# Side-chain swaps in a minibinder against chorismate mutase

The surface this binder covers on chorismate mutase from Ignavibacteria is mostly one long helix, plus the short loop leading into it. Charged side chains run along its length, interspersed with leucines and tyrosines. The 86-residue minibinder meets it with two helices joined by a loop.

Target sequence: MSSLTHQEAEKLLDDLRDEIDKLDKAIVQLINRRTLYAVYIGRVKGELGLPSYSPEREKEISEKINSYLEEPLTKSALQRIYERIIDESRAIQKEEGTRENMHKNRMK

Starting binder: ESLILRILKEMRVFDAGNLRFVDGLFRMSRDKWAGDAASPNFTPAYRAFGARNAAEFQRILAGFREMSRQQKEKIERNIAALEAKQ

Every structure and binding outcome here comes from computation, not experiment. Each step makes one swap in the current lead, the best design so far.

## Step 1: Tyrosine in place of Lys32

This swap gives a poorer predicted binder. Lys32, on the binder's first helix, forms a salt bridge with target Asp15 despite sitting near target Lys11. Tyrosine cannot supply that charge, and the variant has no reliable modelled pose.

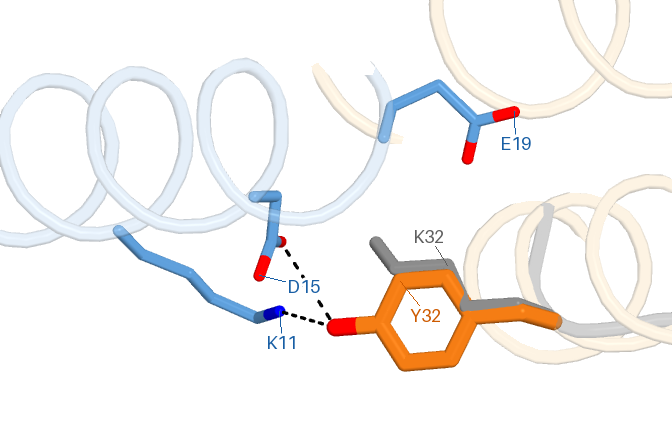
Tyrosine (orange) in place of Lys32 (gray), with target Lys11, Asp15 and Glu19 in blue. The close-ups each come from a single predicted structure, whose polar contacts are dashed; the text goes by what most predictions agree on, which may be fewer bonds.

## Step 2: Aspartate in place of Ser29

The result is a far poorer predicted binder. Ser29, on the first helix, hydrogen-bonds to target Glu19 and Lys22. The variant's placement is uncertain, but an acid beside Glu19 would plausibly be repelled.

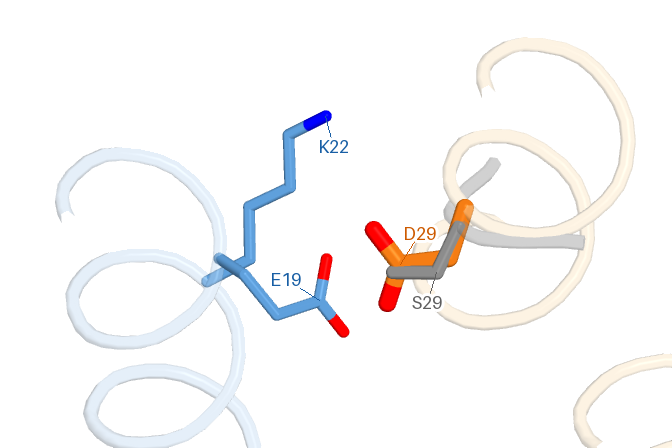
Aspartate in place of Ser29, with target Glu19 and Lys22.

## Step 3: Leucine in place of Phe42

Leucine makes a better predicted binder, which becomes the current lead. Both side chains rest against target Lys11 from the binder's loop. Elsewhere, binder Val22 gains contact with target Gln29, while binder Trp33 loses target Leu12. These shifts do not clearly explain the gain.

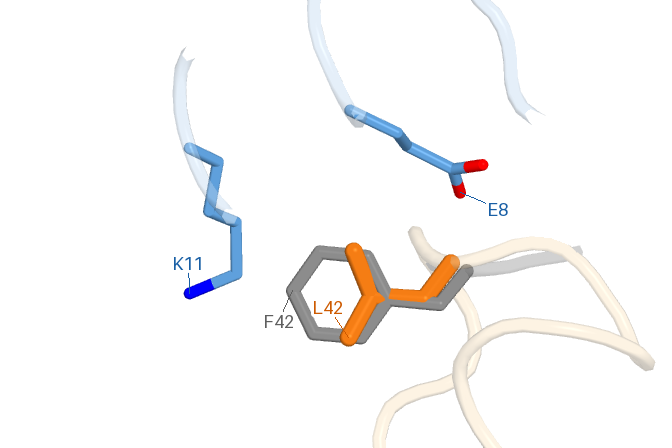
Leucine in place of Phe42, with target Glu8 and Lys11.

## Step 4: Alanine in place of Phe14

Predicted binding is about the same, so Phe14 stays. Its ring reaches from the first helix to target Arg33 and Leu36, whereas alanine only grazes Leu36. That packing apparently contributes little.

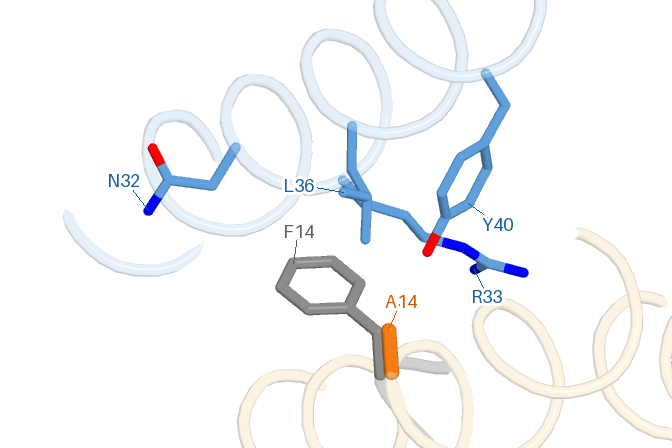
Alanine in place of Phe14, with target Asn32, Arg33, Leu36 and Tyr40.

## Step 5: Tyrosine in place of Ser29

This variant is a much poorer predicted binder. Serine hydrogen-bonds to target Glu19 in the current lead, while the tyrosine version cannot be placed with confidence. Tyrosine also has a hydroxyl, but its ring is probably too bulky here.

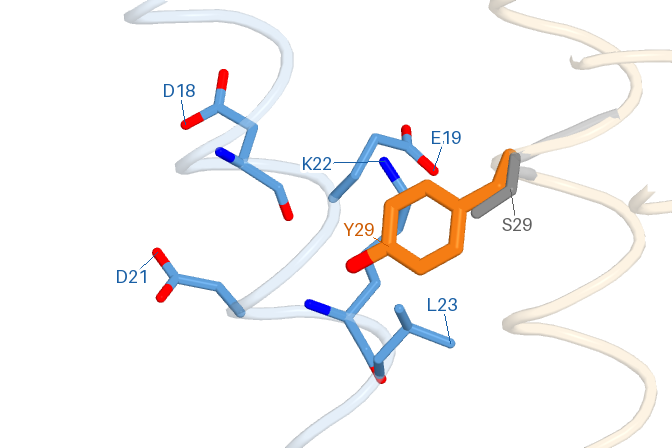
Tyrosine in place of Ser29, overlaid on the earlier design's pose, with target Asp18, Glu19, Lys22 and Leu23.

## Step 6: Arginine in place of Ser29

Arginine yields a poorer predicted binder. It trades serine's hydrogen bond for salt bridges with target Asp18 and Glu19, but lies against the like-charged target Lys22. Binder Trp33 also stops packing against Glu19, although binder Phe57 gains contacts. Repulsion and crowding may outweigh the new bridges.

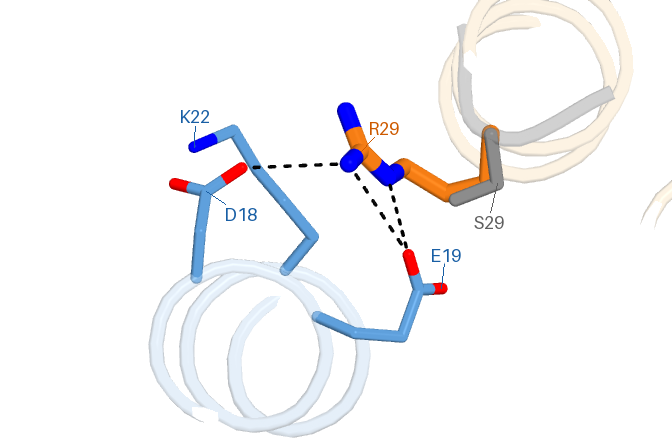
Arginine in place of Ser29, with target Asp18, Glu19 and Lys22.

## Step 7: Isoleucine in place of Phe49

The swap produces a better predicted binder and is carried forward. On the second helix, Phe49 touches target Met1 and Leu12; isoleucine touches Leu4 and Leu12. Binder Trp33 also gains target Leu16, and binder Phe57 gains target Glu19. The smaller, branched side chain may nest more comfortably among the leucines.

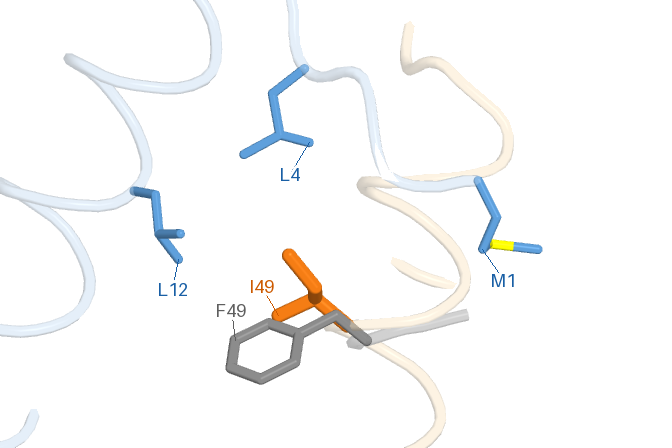
Isoleucine in place of Phe49, with target Met1, Leu4 and Leu12.

## Step 8: Leucine in place of Ile4

This is a comparable predicted binder, and the current lead stands. Near the start of the first helix, either side chain only brushes target Val44, so its branching probably matters little.

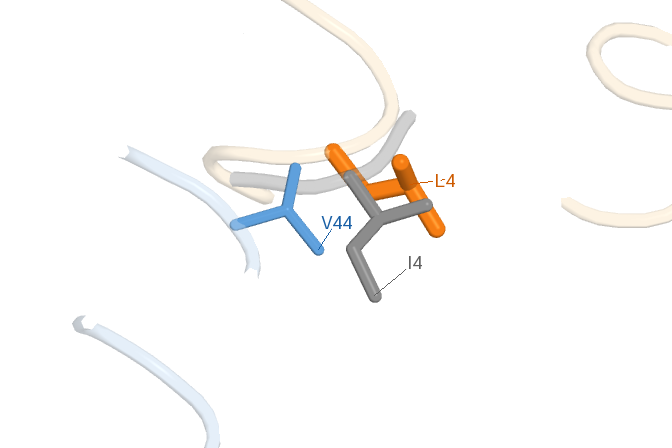
Leucine in place of Ile4, with target Val44.

## Step 9: Serine in place of Trp33

Serine leaves a far poorer predicted binder. From the first helix, Trp33 spreads across target Asp15, Leu16 and Glu19 and hydrogen-bonds to Glu19. Serine is too small to cover that area, which may be why no dependable pose emerges.

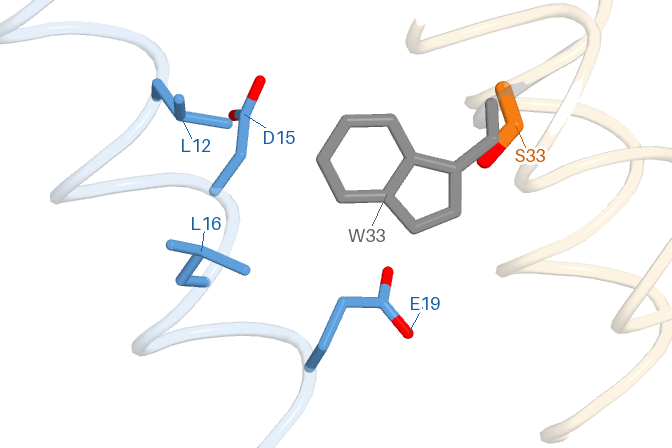
Serine in place of Trp33, with target Leu12, Asp15, Leu16 and Glu19.

## Step 10: Valine in place of Met11

Predicted binding hardly changes, and the swap is not kept. Methionine and valine both lie against target Tyr37 and Tyr40 from the first helix, suggesting that a shorter nonpolar side chain suffices.

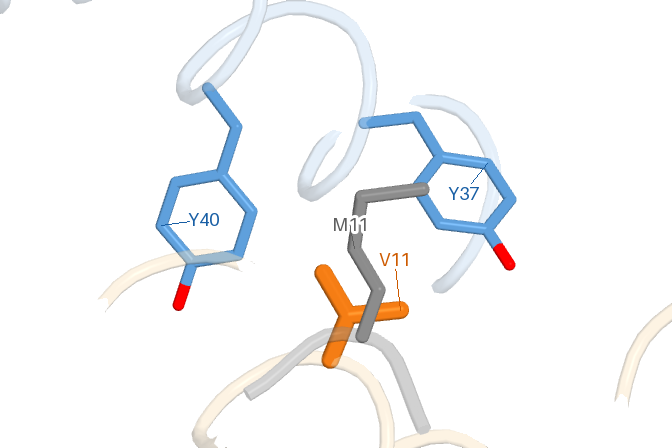
Valine in place of Met11, with target Tyr37 and Tyr40.

## Step 11: Arginine in place of Thr43

The variant is a poorer predicted binder. In the loop, Thr43 hydrogen-bonds to target Glu8 through both backbone and side chain. Arginine substitutes a salt bridge, while binder Leu42 loses target Lys11 and binder Tyr46 loses target Leu4. Threonine's short-range bonds may position the loop better than a long, flexible charged group can.

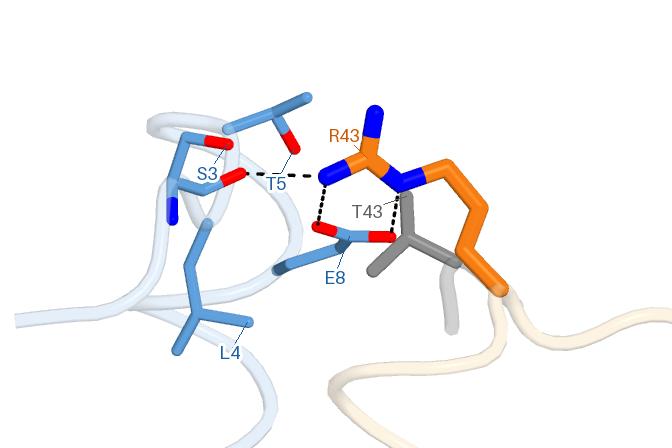
Arginine in place of Thr43, with target Ser3, Leu4, Thr5 and Glu8.

## Step 12: Methionine in place of Ser29

Methionine makes a much poorer predicted binder. It touches target Glu19, Lys22 and Leu23 but gives up serine's hydrogen bond to Glu19. Nonpolar bulk seems a bad exchange for that bond.

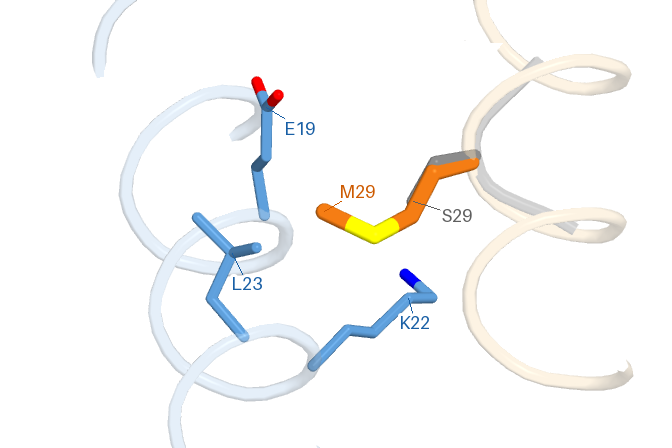
Methionine in place of Ser29, with target Glu19, Lys22 and Leu23.

## Step 13: Leucine in place of Tyr46

A poorer predicted binder results. Tyr46, on the second helix, sits among target Leu4, Glu8, Lys11 and Leu12, hydrogen-bonding to target Asp15 and the Leu12 backbone. Leucine retains only the Leu4 and Glu8 contacts, and binder Thr43 loses its backbone bond to Glu8. Tyrosine's reach and hydroxyl may both matter.

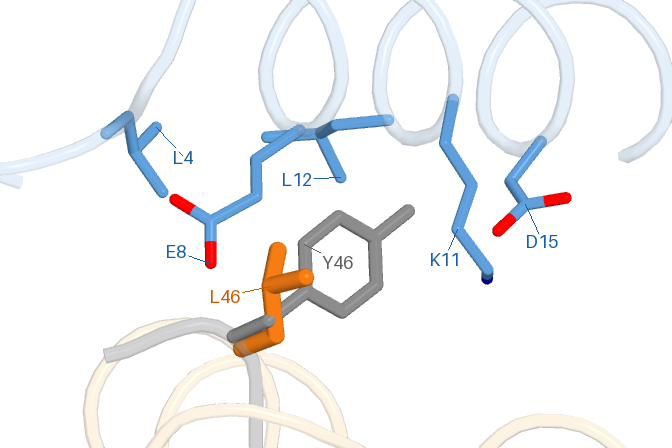
Leucine in place of Tyr46, with target Leu4, Glu8, Lys11, Leu12 and Asp15.

## Step 14: Tyrosine in place of Ser29

With Ile49 now in the binder, this swap again gives a far poorer predicted binder. Serine's bond to target Glu19 is removed and no trustworthy pose is found, consistent with too little room for a ring.

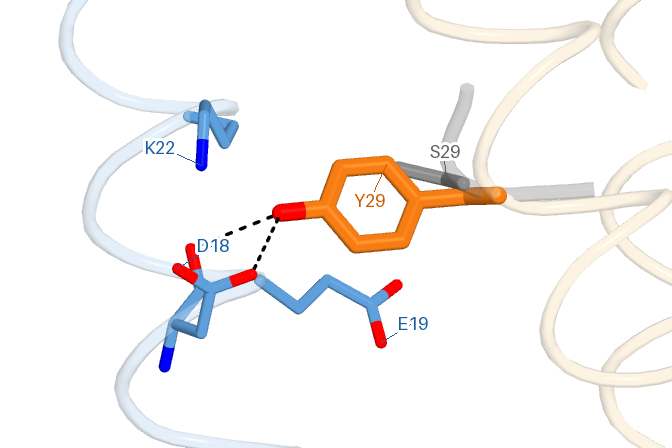
Tyrosine in place of Ser29, with target Asp18, Glu19 and Lys22.

## Step 15: Leucine in place of Lys32

The leucine version is a much poorer predicted binder, and its position on the target is unresolved. Like tyrosine, leucine cannot form lysine's salt bridge with target Asp15. That attraction appears to outweigh any repulsion from target Lys11.

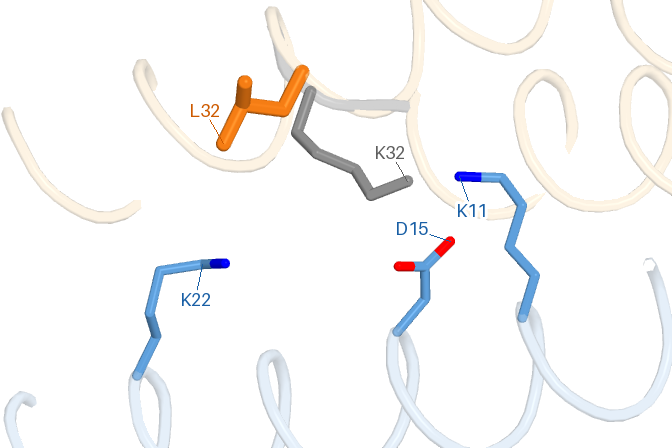
Leucine in place of Lys32, overlaid on the earlier design's pose, with target Lys11, Asp15 and Lys22.

## Step 16: Isoleucine in place of Met11

Isoleucine gives a similar predicted binder, so methionine remains. Contact with target Tyr37 and Tyr40 persists, as with valine. These rings seem to accept several nonpolar shapes.

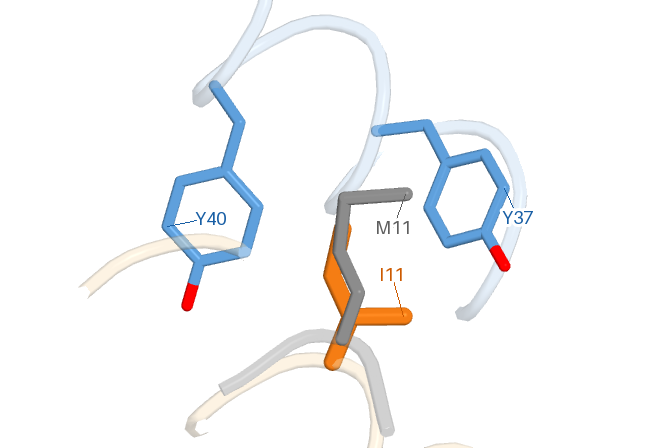
Isoleucine in place of Met11, with target Tyr37 and Tyr40.

## Step 17: Aspartate in place of Leu19

This design is a better predicted binder and takes over as the current lead. On the first helix, leucine merely leans on target Arg33, whereas aspartate forms a salt bridge with it. Binder Glu10 also gains a bridge to target Arg43. The charge pairing probably more than repays the loss of binder Asn18's hydrogen bond to target Gln29 and binder Val22's contact with target Ala26.

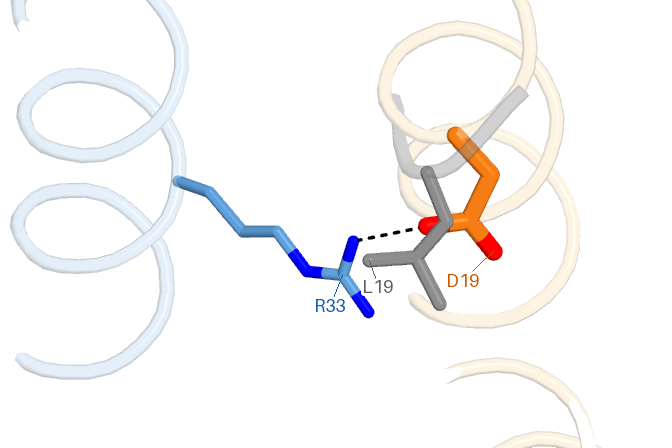
Aspartate in place of Leu19, with target Arg33.

## Step 18: Arginine in place of Thr43

Repeated with Asp19 in the binder, the swap yields a far poorer predicted binder. A salt bridge again replaces threonine's hydrogen bonds to target Glu8. This time binder Asp36 also loses a bridge to target Lys11, which may add to the cost.

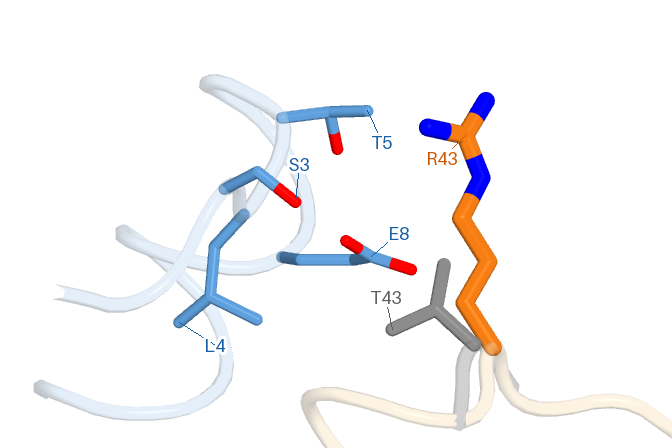
Arginine in place of Thr43, with target Ser3, Leu4, Thr5 and Glu8.

## Step 19: Alanine in place of Ser68

Predicted binding is essentially unchanged, and Ser68 is retained. Neither residue makes lasting contact with the target from this spot on the second helix. Binder Ala45 picks up target Ser3, without evident benefit.

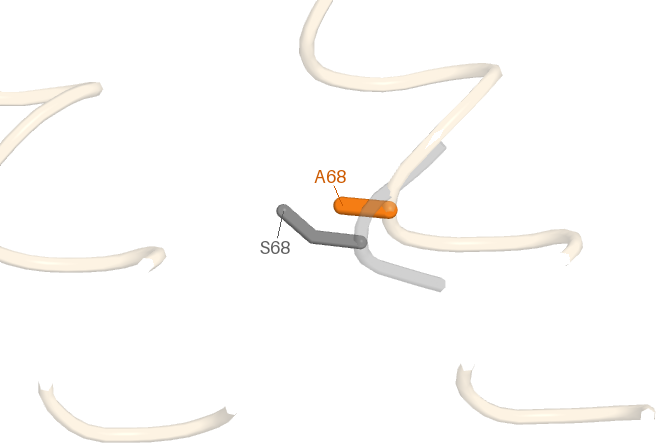
Alanine in place of Ser68, with no target residue near enough to draw.

## What this target wants from a binder

The best design overall combines leucine in place of Phe42, isoleucine in place of Phe49 and aspartate in place of Leu19. It is a far better predicted binder than the start, and its interface is modelled with confidence.

Final binder: ESLILRILKEMRVFDAGNDRFVDGLFRMSRDKWAGDAASPNLTPAYRAIGARNAAEFQRILAGFREMSRQQKEKIERNIAALEAKQ

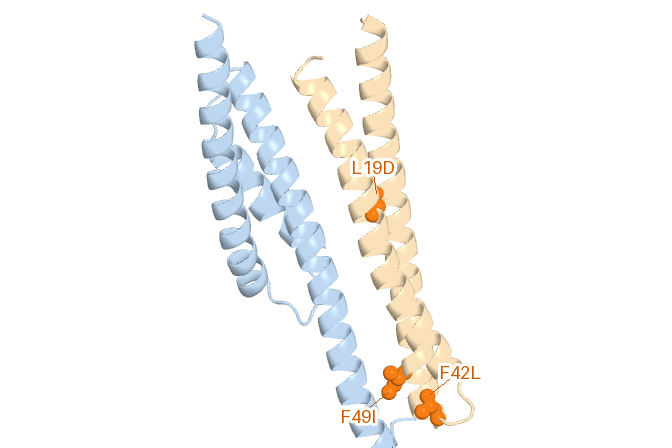
The final complex, with the target pale blue, the binder pale orange and side chains that differ from the start as orange spheres.

Around target Asp15 and Glu19, the predictions favor a small hydrogen-bonding serine at binder position 29, a positive lysine at 32 and a broad tryptophan at 33. Toward the start of the target helix, they favor binder Thr43 bonded to target Glu8 and binder Tyr46 reaching target Asp15, with leucine at 42 and isoleucine at 49 preferred over phenylalanine. Opposite target Arg33, they favor an acid at binder position 19.

Binder position 11 accepts each nonpolar side chain tried, and positions 4, 14 and 68 tolerate their tested swaps. The predictions argue against larger or charged residues at 29, uncharged replacements at 32, smaller side chains at 33 or 46, and arginine at 43, even though it offers a salt bridge.